# Designing a minibinder against MraZ

The binder covers a mixed surface of MraZ, a transcriptional regulator from Bacteroidales. Helices, strands and loops all contribute to this site, where aromatic side chains and methionines lie among polar and charged groups.

Target sequence: MASFIGDYTCKADSKCRVVVPASFRRVMVASQQTFFVLRKNVFGKCIDMYPLQEWENMIAGVRARLNLFDPKHAAFFREFCRGTQEVEMDTNGRILLPRKMLDEIGIDKEMVLAAQDSMIQVWDARVYEEVAISGEELGMMAEEIFKN

The starting design, a helical minibinder of 93 residues: SIEAYADDPDPAVRFYVRVYRRFKAAAARTRDPEEREVLRQILRLMEEFFRYQRRSGRSRRGRSLRYRAFLSAIQNLLMRQGLAALLIVMLSN

This is the structural model for those sequences.
């Protein structure tokens, strides 16, 4: 599956719908998908948007590491999935971002939909600018990631 | 050592060091070699990012947001590696 590429400033309409950027829609069309799973990021003030198939692949990996007959593992899995929401992209390429989720990450005007390979992150536009890493920081991360 | 900052007056630094310590404890406990190597890579990245942020001169709010954004990338890495259980343990306090 082709990866998502780019970051795009977007606004929600009065009904909390956002037009998915054309570049991201092309990736969804190419993979014959219309559904996303939304989940609040545990660390960052952002919403993670997964194509449904990508979410299912990740969940299968989590489930494979669990014994759901063990009550602790079952409780973990239930809480891991808590608060996820499935949303469908309409024929005009829009998705509904629940008002509660937007409020939780502090989006009041503009947001950025930023590609993260096989998923998309949604940030308040001002926060997104504040969290940018420098070229030096990027170089440090690249050296650690790609070392033998 | 980043752990020397466990009692730093900046709450964002204390939070970051606490998360670091939890990853370190997880790396010591795991019996899976691949999981251990991922955790060690995360620890090294956290150390390098911490050193750079300490020199940046940004406000406390700016540093807090950047630590949280950096850790969001760590979350995404753990999700892709199928290591989501470690994420929940580290955030449940």
């Amino acid at each position: 599956m082709a990866s998502f590429i780019g970051d795009y400033t977007c606004k929600a309409d009065s009904k909390c719908r956002v037009v998915v950027p054309a570049s991201f829609r092309r990736v969804m069309v190419a993979s014959q998908q219309t559904f996303f799973v939304l989940r609040k990021n545990v660390f960052g003030k952002c919403i993670d948007m997964y194509p449904l198939q990508e979410w299912e692949n990740m969940i299968a990996g989590v489930r494979a590491r669990l014994n759901l007959f063990d009550p602790k593992h079952a409780a973990f899995f239930r809480e891991f999935c808590r608060g996820t929401q499935e949303v469908e992209m309409d024929t005009n390429g829009r998705i509904l971002l629940p008002r509660k989720m937007l409020d939780e990450i502090g989006i009041d005007k503009e947001m950025v939909l930023a590609a993260q390979d096989s998923m998309i992150q949604v940030w308040d536009a001002r926060v997104y600018e504040e969290v940018a890493i420098s070229g030096e920081e990027l170089g440090m991360m690249a050296e650690e990631i790609f070392k033998n | 050592s980043i752990e020397a900052y466990a009692d730093d007056p900046d709450p964002a630094v204390r939070f970051y060091v606490r998360v670091y310590r939890r990853f370190k404890a997880a790396a010591a406990r795991t019996r899976d070699p691949e999981e251990r190597e991922v955790l060690r890579q995360i620890l090294r990245l956290m150390e390098e990012f911490f050193r750079y942020q300490r020199r940046s001169g940004r406000s406390r709010r700016g540093r807090s947001l950047r630590y949280r954004a950096f850790l969001s990338a760590i979350q995404n890495l753990l999700m892709r590696q199928g290591l989501a259980a470690l994420l929940i343990v580290m955030l449940s306090n």

All structures and binding changes described here are computed predictions, not experimental observations.

1. Is Ala84Tyr/Ala85Ser likely to strengthen binding? Yes, a large gain is predicted, and this variant becomes the running best. In the binder's fourth helix, Ala84 only grazes target Val62, whereas tyrosine lies against target Met58, Gly61 and Val62. Ser85 adds a faint contact with target Arg65. The ring plausibly covers nonpolar surface that alanine cannot reach, though the two replacements are not tested apart.

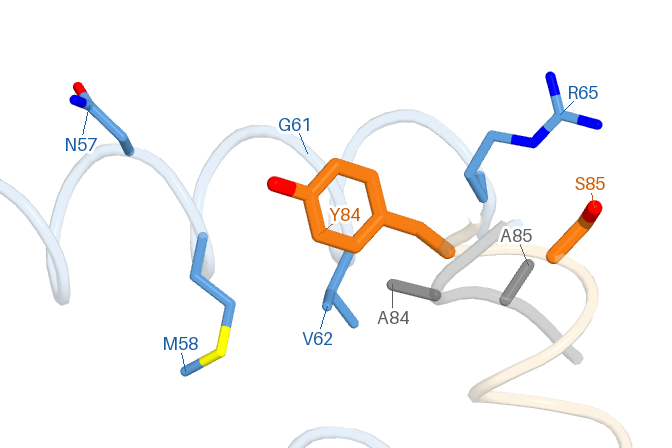
Ala84Tyr/Ala85Ser near target Met58, Gly61, Val62 and Arg65, with the old binder laid onto the new pose, old side chains gray, new ones orange and target residues blue. Each close-up shows one of several predicted models, with close polar atoms joined by dashes; the text goes by what most predictions agree on, which may be fewer bonds.

2. Does Gln41Lys/Asn76Ser hurt or help binding? Neither, by prediction, so the running best stays. Lys41, in the binder's second helix, just reaches target Ile145, where glutamine has no lasting contact. In the third helix, Asn76 brushes target Asn41, Gln116, Met119 and Gln121, and serine still brushes the last two. Such marginal contacts seem to contribute little.

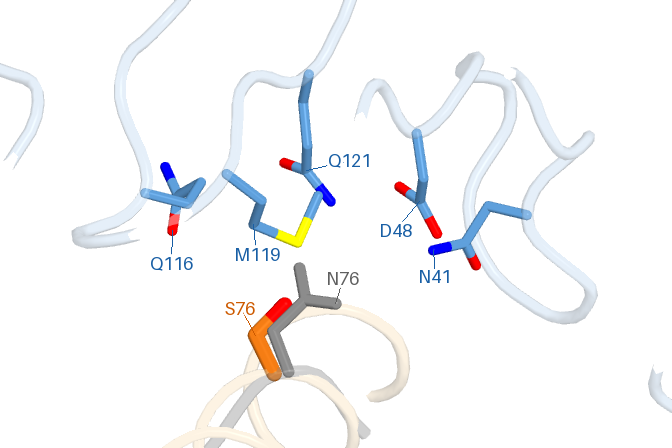
Asn76Ser near target Asn41, Gln116, Met119 and Gln121.

3. After Glu48Gln, does binding go down? No, it is predicted to stay level, and the replacement is not kept. Glu48, in the binder's second helix, sits near the similarly charged target Glu144. Glutamine removes that charge and rests against target Met140 and Glu144, but the relief is apparently too small to matter.

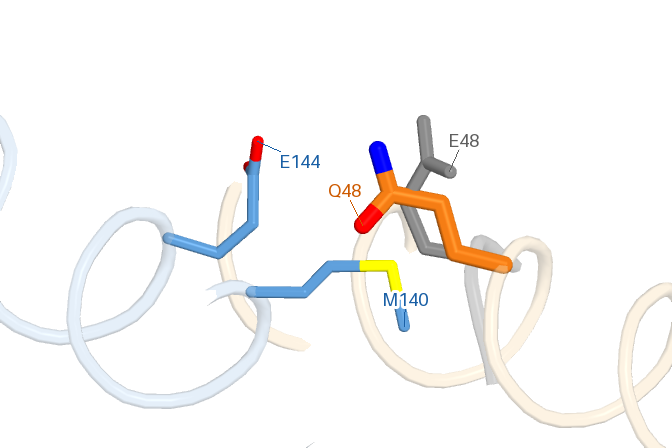
Glu48Gln beside target Met140 and Glu144.

4. If Leu65Ser/Met79Arg were the only difference from the running best, would binding remain the same? No, it is predicted to increase, and both third-helix replacements are carried forward. Serine largely gives up leucine's contact with target Glu130. Arginine keeps methionine's packing against target Tyr50 and Met58 and reaches further target partners: Met119 by packing, Glu54 by a salt bridge, and Ser118 and the Gln116 backbone by hydrogen bonds. Its long nonpolar stem and charged tip appear suited to this mixed patch, although the result belongs to the pair.

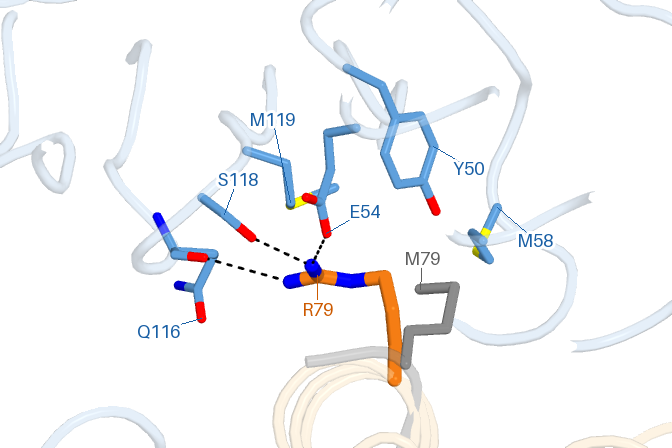
Met79Arg among target Tyr50, Glu54, Met58, Gln116, Ser118 and Met119.

5. What happens to binding with Tyr84Thr? It gets weaker in the model, so tyrosine stays. Threonine contacts target Val62 and Arg65 but no longer covers Met58 and Gly61, and binder Ile88 loses target Leu66. This single replacement suggests that a broad ring fits the target helix better than a short, branched side chain.

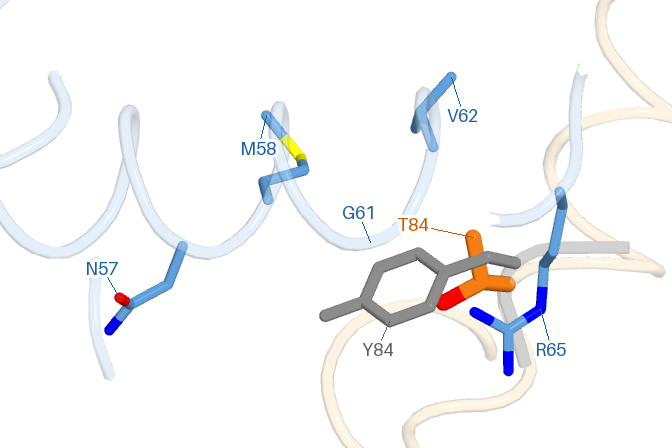
Tyr84Thr beside target Met58, Gly61, Val62 and Arg65.

6. Does Ser65Leu/Arg79Ala strengthen binding? No, predicted binding stays about the same, and the running best is unchanged. Alanine forfeits arginine's salt bridge and hydrogen bonds and scarcely reaches target Met58, while leucine settles against target Val127 and Glu130. A loss at one position may be cancelling a gain at the other, so a level result need not mean that either is unimportant.

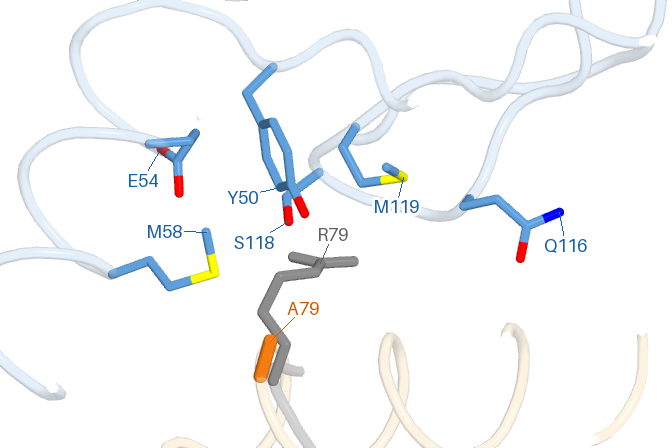
Arg79Ala among target Tyr50, Glu54, Met58, Gln116, Ser118 and Met119.

7. Is Gln75Met/Gln81Phe likely to strengthen binding? No, it is predicted to weaken it, and both third-helix glutamines stay. Methionine preserves contact with target Phe43 but loses the hydrogen bond to target Asn41, which binder Ser72 now engages. Phenylalanine meets target Phe146, as glutamine already does. The lost glutamine hydrogen bond is a plausible cost, but either replacement could be responsible.

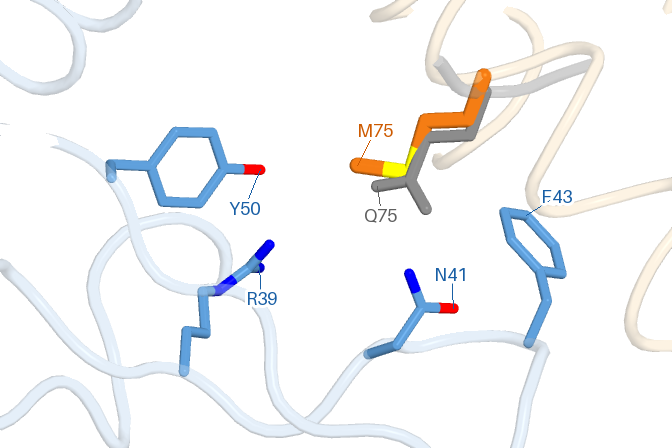
Gln75Met near target Arg39, Asn41, Phe43 and Tyr50.

8. Does Leu77Tyr hurt or help binding? Neither, according to the model, and leucine is retained. From the binder's third helix, Leu77 touches target Ala142 and Phe146, whereas tyrosine finds no stable partner. Elsewhere, binder Tyr52 gains target Glu137 and binder Arg66 bonds to the backbone of target Ala132. The leucine contacts appear either dispensable or offset by these shifts.

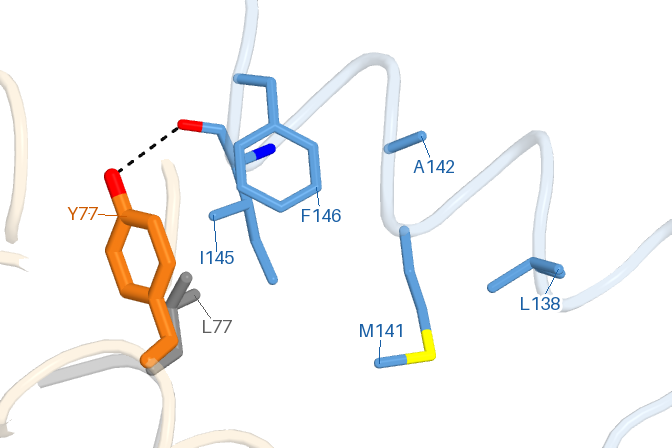
Leu77Tyr near target Met141, Ala142, Ile145 and Phe146.

9. After Leu77Arg/Met90Phe, does binding go down? Yes, predicted binding falls sharply, and the variant is dropped. Arginine loses leucine's target contacts, while phenylalanine, in the fourth helix, meets target Phe43 as methionine does. Binder Arg79 also loses its bond to target Gln116. Since tyrosine at binder position 77 sheds the same contacts harmlessly, the new charge there or the rigid ring at position 90 is a likelier cause.

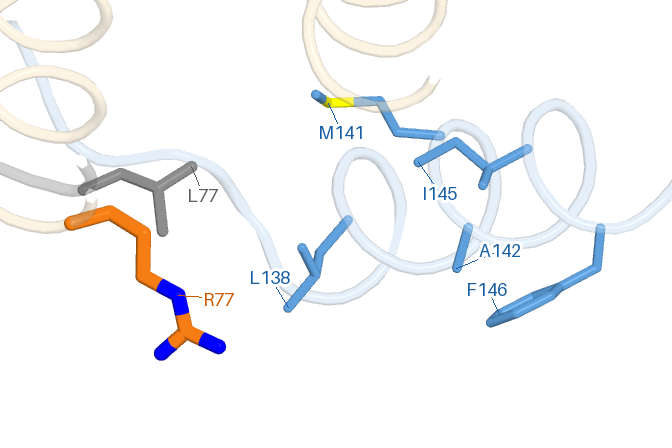
Leu77Arg near target Met141, Ala142, Ile145 and Phe146.

10. If Val38Pro/Leu91Ala were the only difference from the running best, would binding remain the same? No, a large decrease is predicted, and neither replacement is kept. Leu91, in the binder's fourth helix, nestles among target Val42, Phe43, Phe76 and Phe80, of which alanine reaches only Phe76. Proline loses valine's contacts with target Ile145 and Phe146 and may distort the binder's second helix. Both an underfilled hydrophobic pocket and a disturbed helix could contribute.

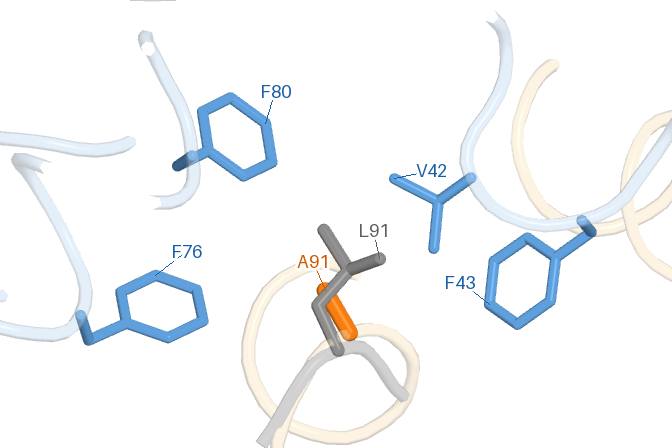
Leu91Ala among target Val42, Phe43, Phe76 and Phe80.

11. What happens to binding with Phe15Leu/Glu48Leu? It is predicted to improve, making this the running best. Leu15, in the binder's first helix, keeps the contact with target Phe43, and binder Val19 joins it. Binder Glu48 has no persistent contact in the preceding design, whereas leucine leans on target Glu144, and binder Phe49 gains target Met141. Better nonpolar packing at either site could explain the gain.

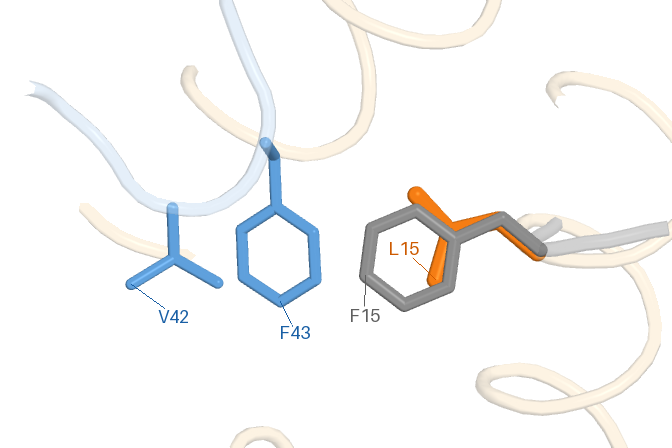
Phe15Leu beside target Val42 and Phe43.

12. Does Arg66Ala/Phe70Met strengthen binding? No, modelled binding gets weaker, so both third-helix residues stay. Arginine hydrogen-bonds to the backbone of target Glu130 and Ala132 and forms a salt bridge with target Glu137, while alanine merely grazes target Val131. Phenylalanine presses against target Ile133 and Met141, while methionine only skims the latter. Polar anchoring and packing are lost together, so their shares are unknown.

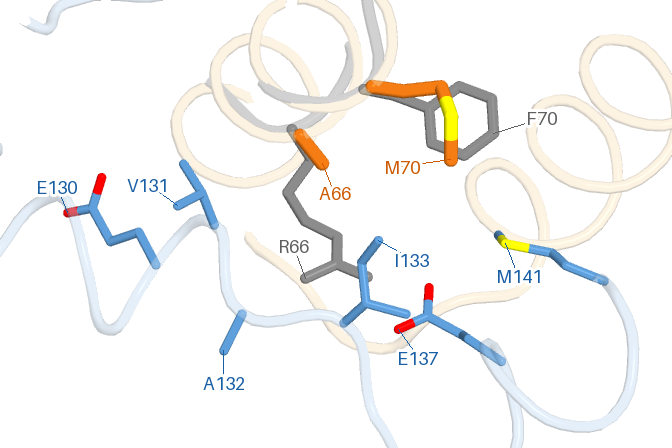
Arg66Ala/Phe70Met near target Glu130, Ala132, Ile133, Glu137 and Met141.

13. Is Arg61Trp likely to strengthen binding? No, it is predicted to weaken it greatly, and arginine stays. Arg61, early in the binder's third helix, lightly touches target Glu130, and tryptophan makes no lasting contact. Binder Leu45, Arg66 and Phe70 lose interactions with target Met141, Glu130 and Ile133, respectively. This hints at a shifted pose, but the local contacts do not explain so large a drop.

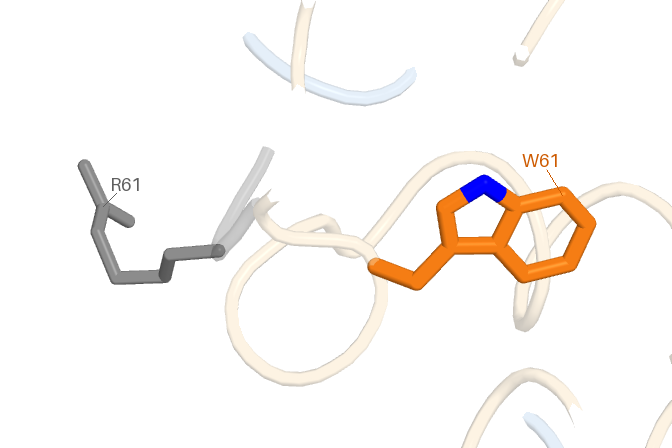
Arg61Trp with the old binder laid onto the new pose and no target residue close enough to be drawn.

14. Does Ser65Leu hurt or help binding? It helps, by prediction, and joins the running best. Serine hardly reaches target Glu130 and Val131, whereas leucine packs against target Lys45 and Val127, and binder Arg58 gains a salt bridge and backbone hydrogen bond with target Glu130. Leucine's larger nonpolar surface probably suits this spot, supporting the idea that it masks the loss of binder Arg79 in variant 6.

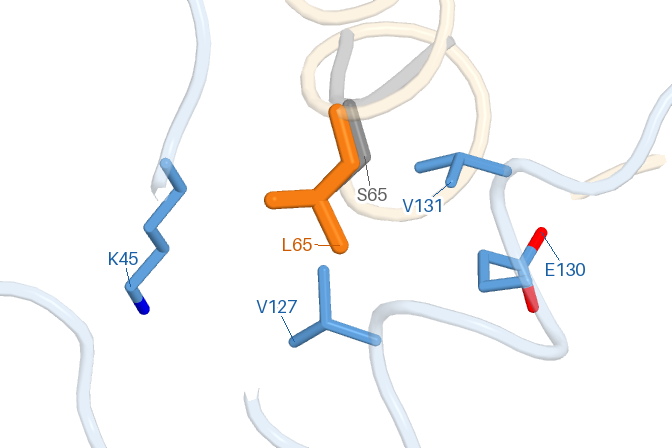
Ser65Leu near target Lys45, Val127, Glu130 and Val131.

15. After Tyr52Phe/Arg80Ala, does binding go down? No, it is expected to stay level, and the running best stands. Phenylalanine, in the second helix, keeps tyrosine's contact with target Met140 and adds target Glu137. Alanine, in the third, still touches target Asp117 but gives up arginine's salt bridge to it. Neither the hydroxyl nor this bridge seems essential, unless opposing effects cancel.

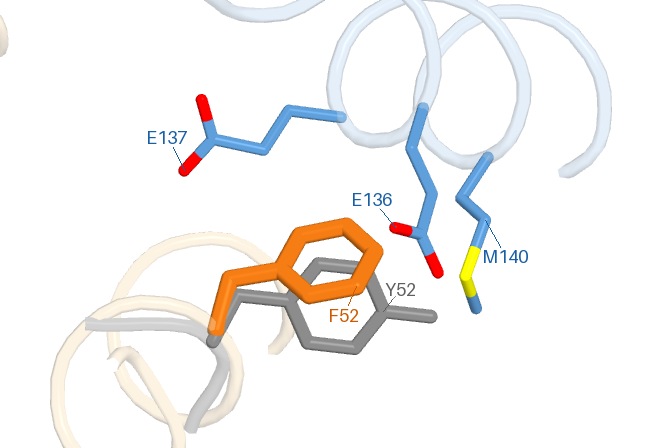
Tyr52Phe beside target Glu136, Glu137 and Met140.

16. If Ala69Leu were the only difference from the running best, would binding remain the same? No, it is predicted to decrease steeply, so alanine stays. Ala69, in the binder's third helix, already fits against target Trp123 and Val131. Leucine additionally touches target Glu130 and Ser134, but binder Tyr52 loses target Met140 and binder Arg58 loses its hydrogen bond to the target backbone. The extra bulk probably wedges apart a closely fitted region.

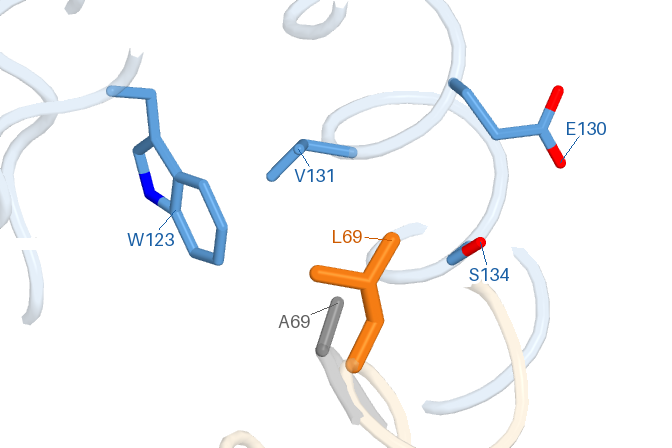
Ala69Leu among target Trp123, Glu130, Val131 and Ser134.

17. What happens to binding with Ser85Asp/Met90Leu? It is roughly unchanged in the model, and these fourth-helix replacements are not kept. Aspartate turns serine's glancing contact with target Arg65 into a salt bridge. Leucine takes over methionine's contact with target Phe43, which binder Val19 no longer reaches. The bridge may only repay the cost of stripping water from its charges.

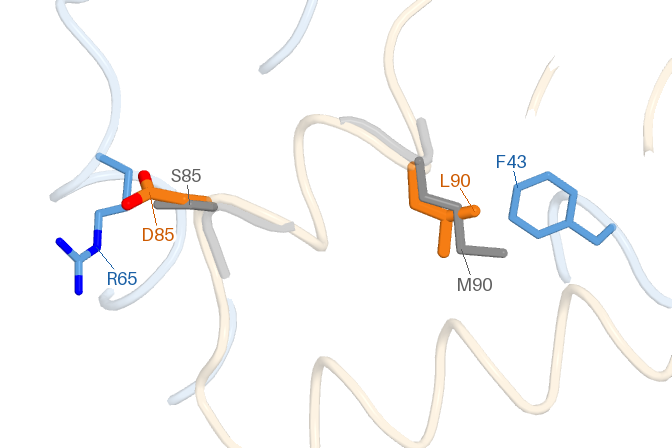
Ser85Asp/Met90Leu near target Phe43 and Arg65.

The best design overall is variant 14, predicted to bind far better than the start. It carries Phe15Leu/Glu48Leu/Met79Arg/Ala84Tyr/Ala85Ser, with the original leucine back at binder position 65.

Final sequence: SIEAYADDPDPAVRLYVRVYRRFKAAAARTRDPEEREVLRQILRLMELFFRYQRRSGRSRRGRSLRYRAFLSAIQNLLRRQGLYSLLIVMLSN

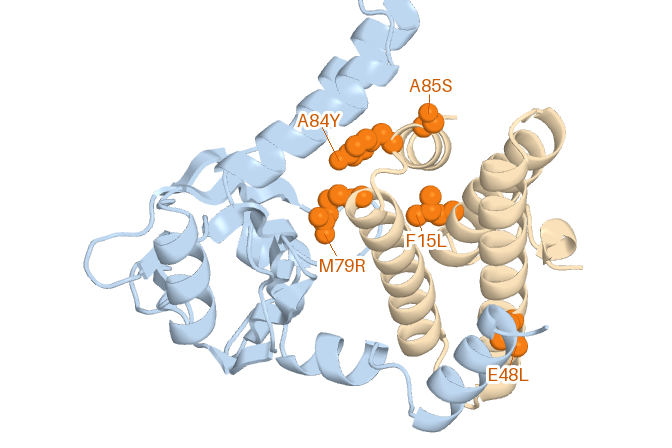
The final complex, with the target pale blue, the binder pale orange and side chains that differ from the start shown as orange spheres.

The predictions favor broad hydrophobic coverage of this target. That means a large ring such as tyrosine at binder position 84, over target Met58, Gly61 and Val62, and leucine at binder position 65, against target Lys45 and Val127. Paired replacements also support binder Leu91 in the target's phenylalanine cluster, binder Phe70 on target Met141, and leucines at binder positions 15 and 48.

They also favor polar side chains that combine packing with hydrogen bonds, though this evidence likewise comes from pairs: binder Arg79 by target Glu54, binder Arg66 by target Glu137 and the nearby backbone, and binder Gln75 by target Asn41. Variants that add or remove a lone salt bridge at binder position 85 or 80 show little predicted change.

The predictions argue against bulk at binder position 69, where alanine fits against target Trp123, and against tryptophan at binder position 61 or threonine at 84. They also disfavor the combinations Val38Pro/Leu91Ala and Leu77Arg/Met90Phe. In these models, MraZ rewards larger side chains where there is nonpolar surface left to cover, and a small one where the two proteins already meet closely.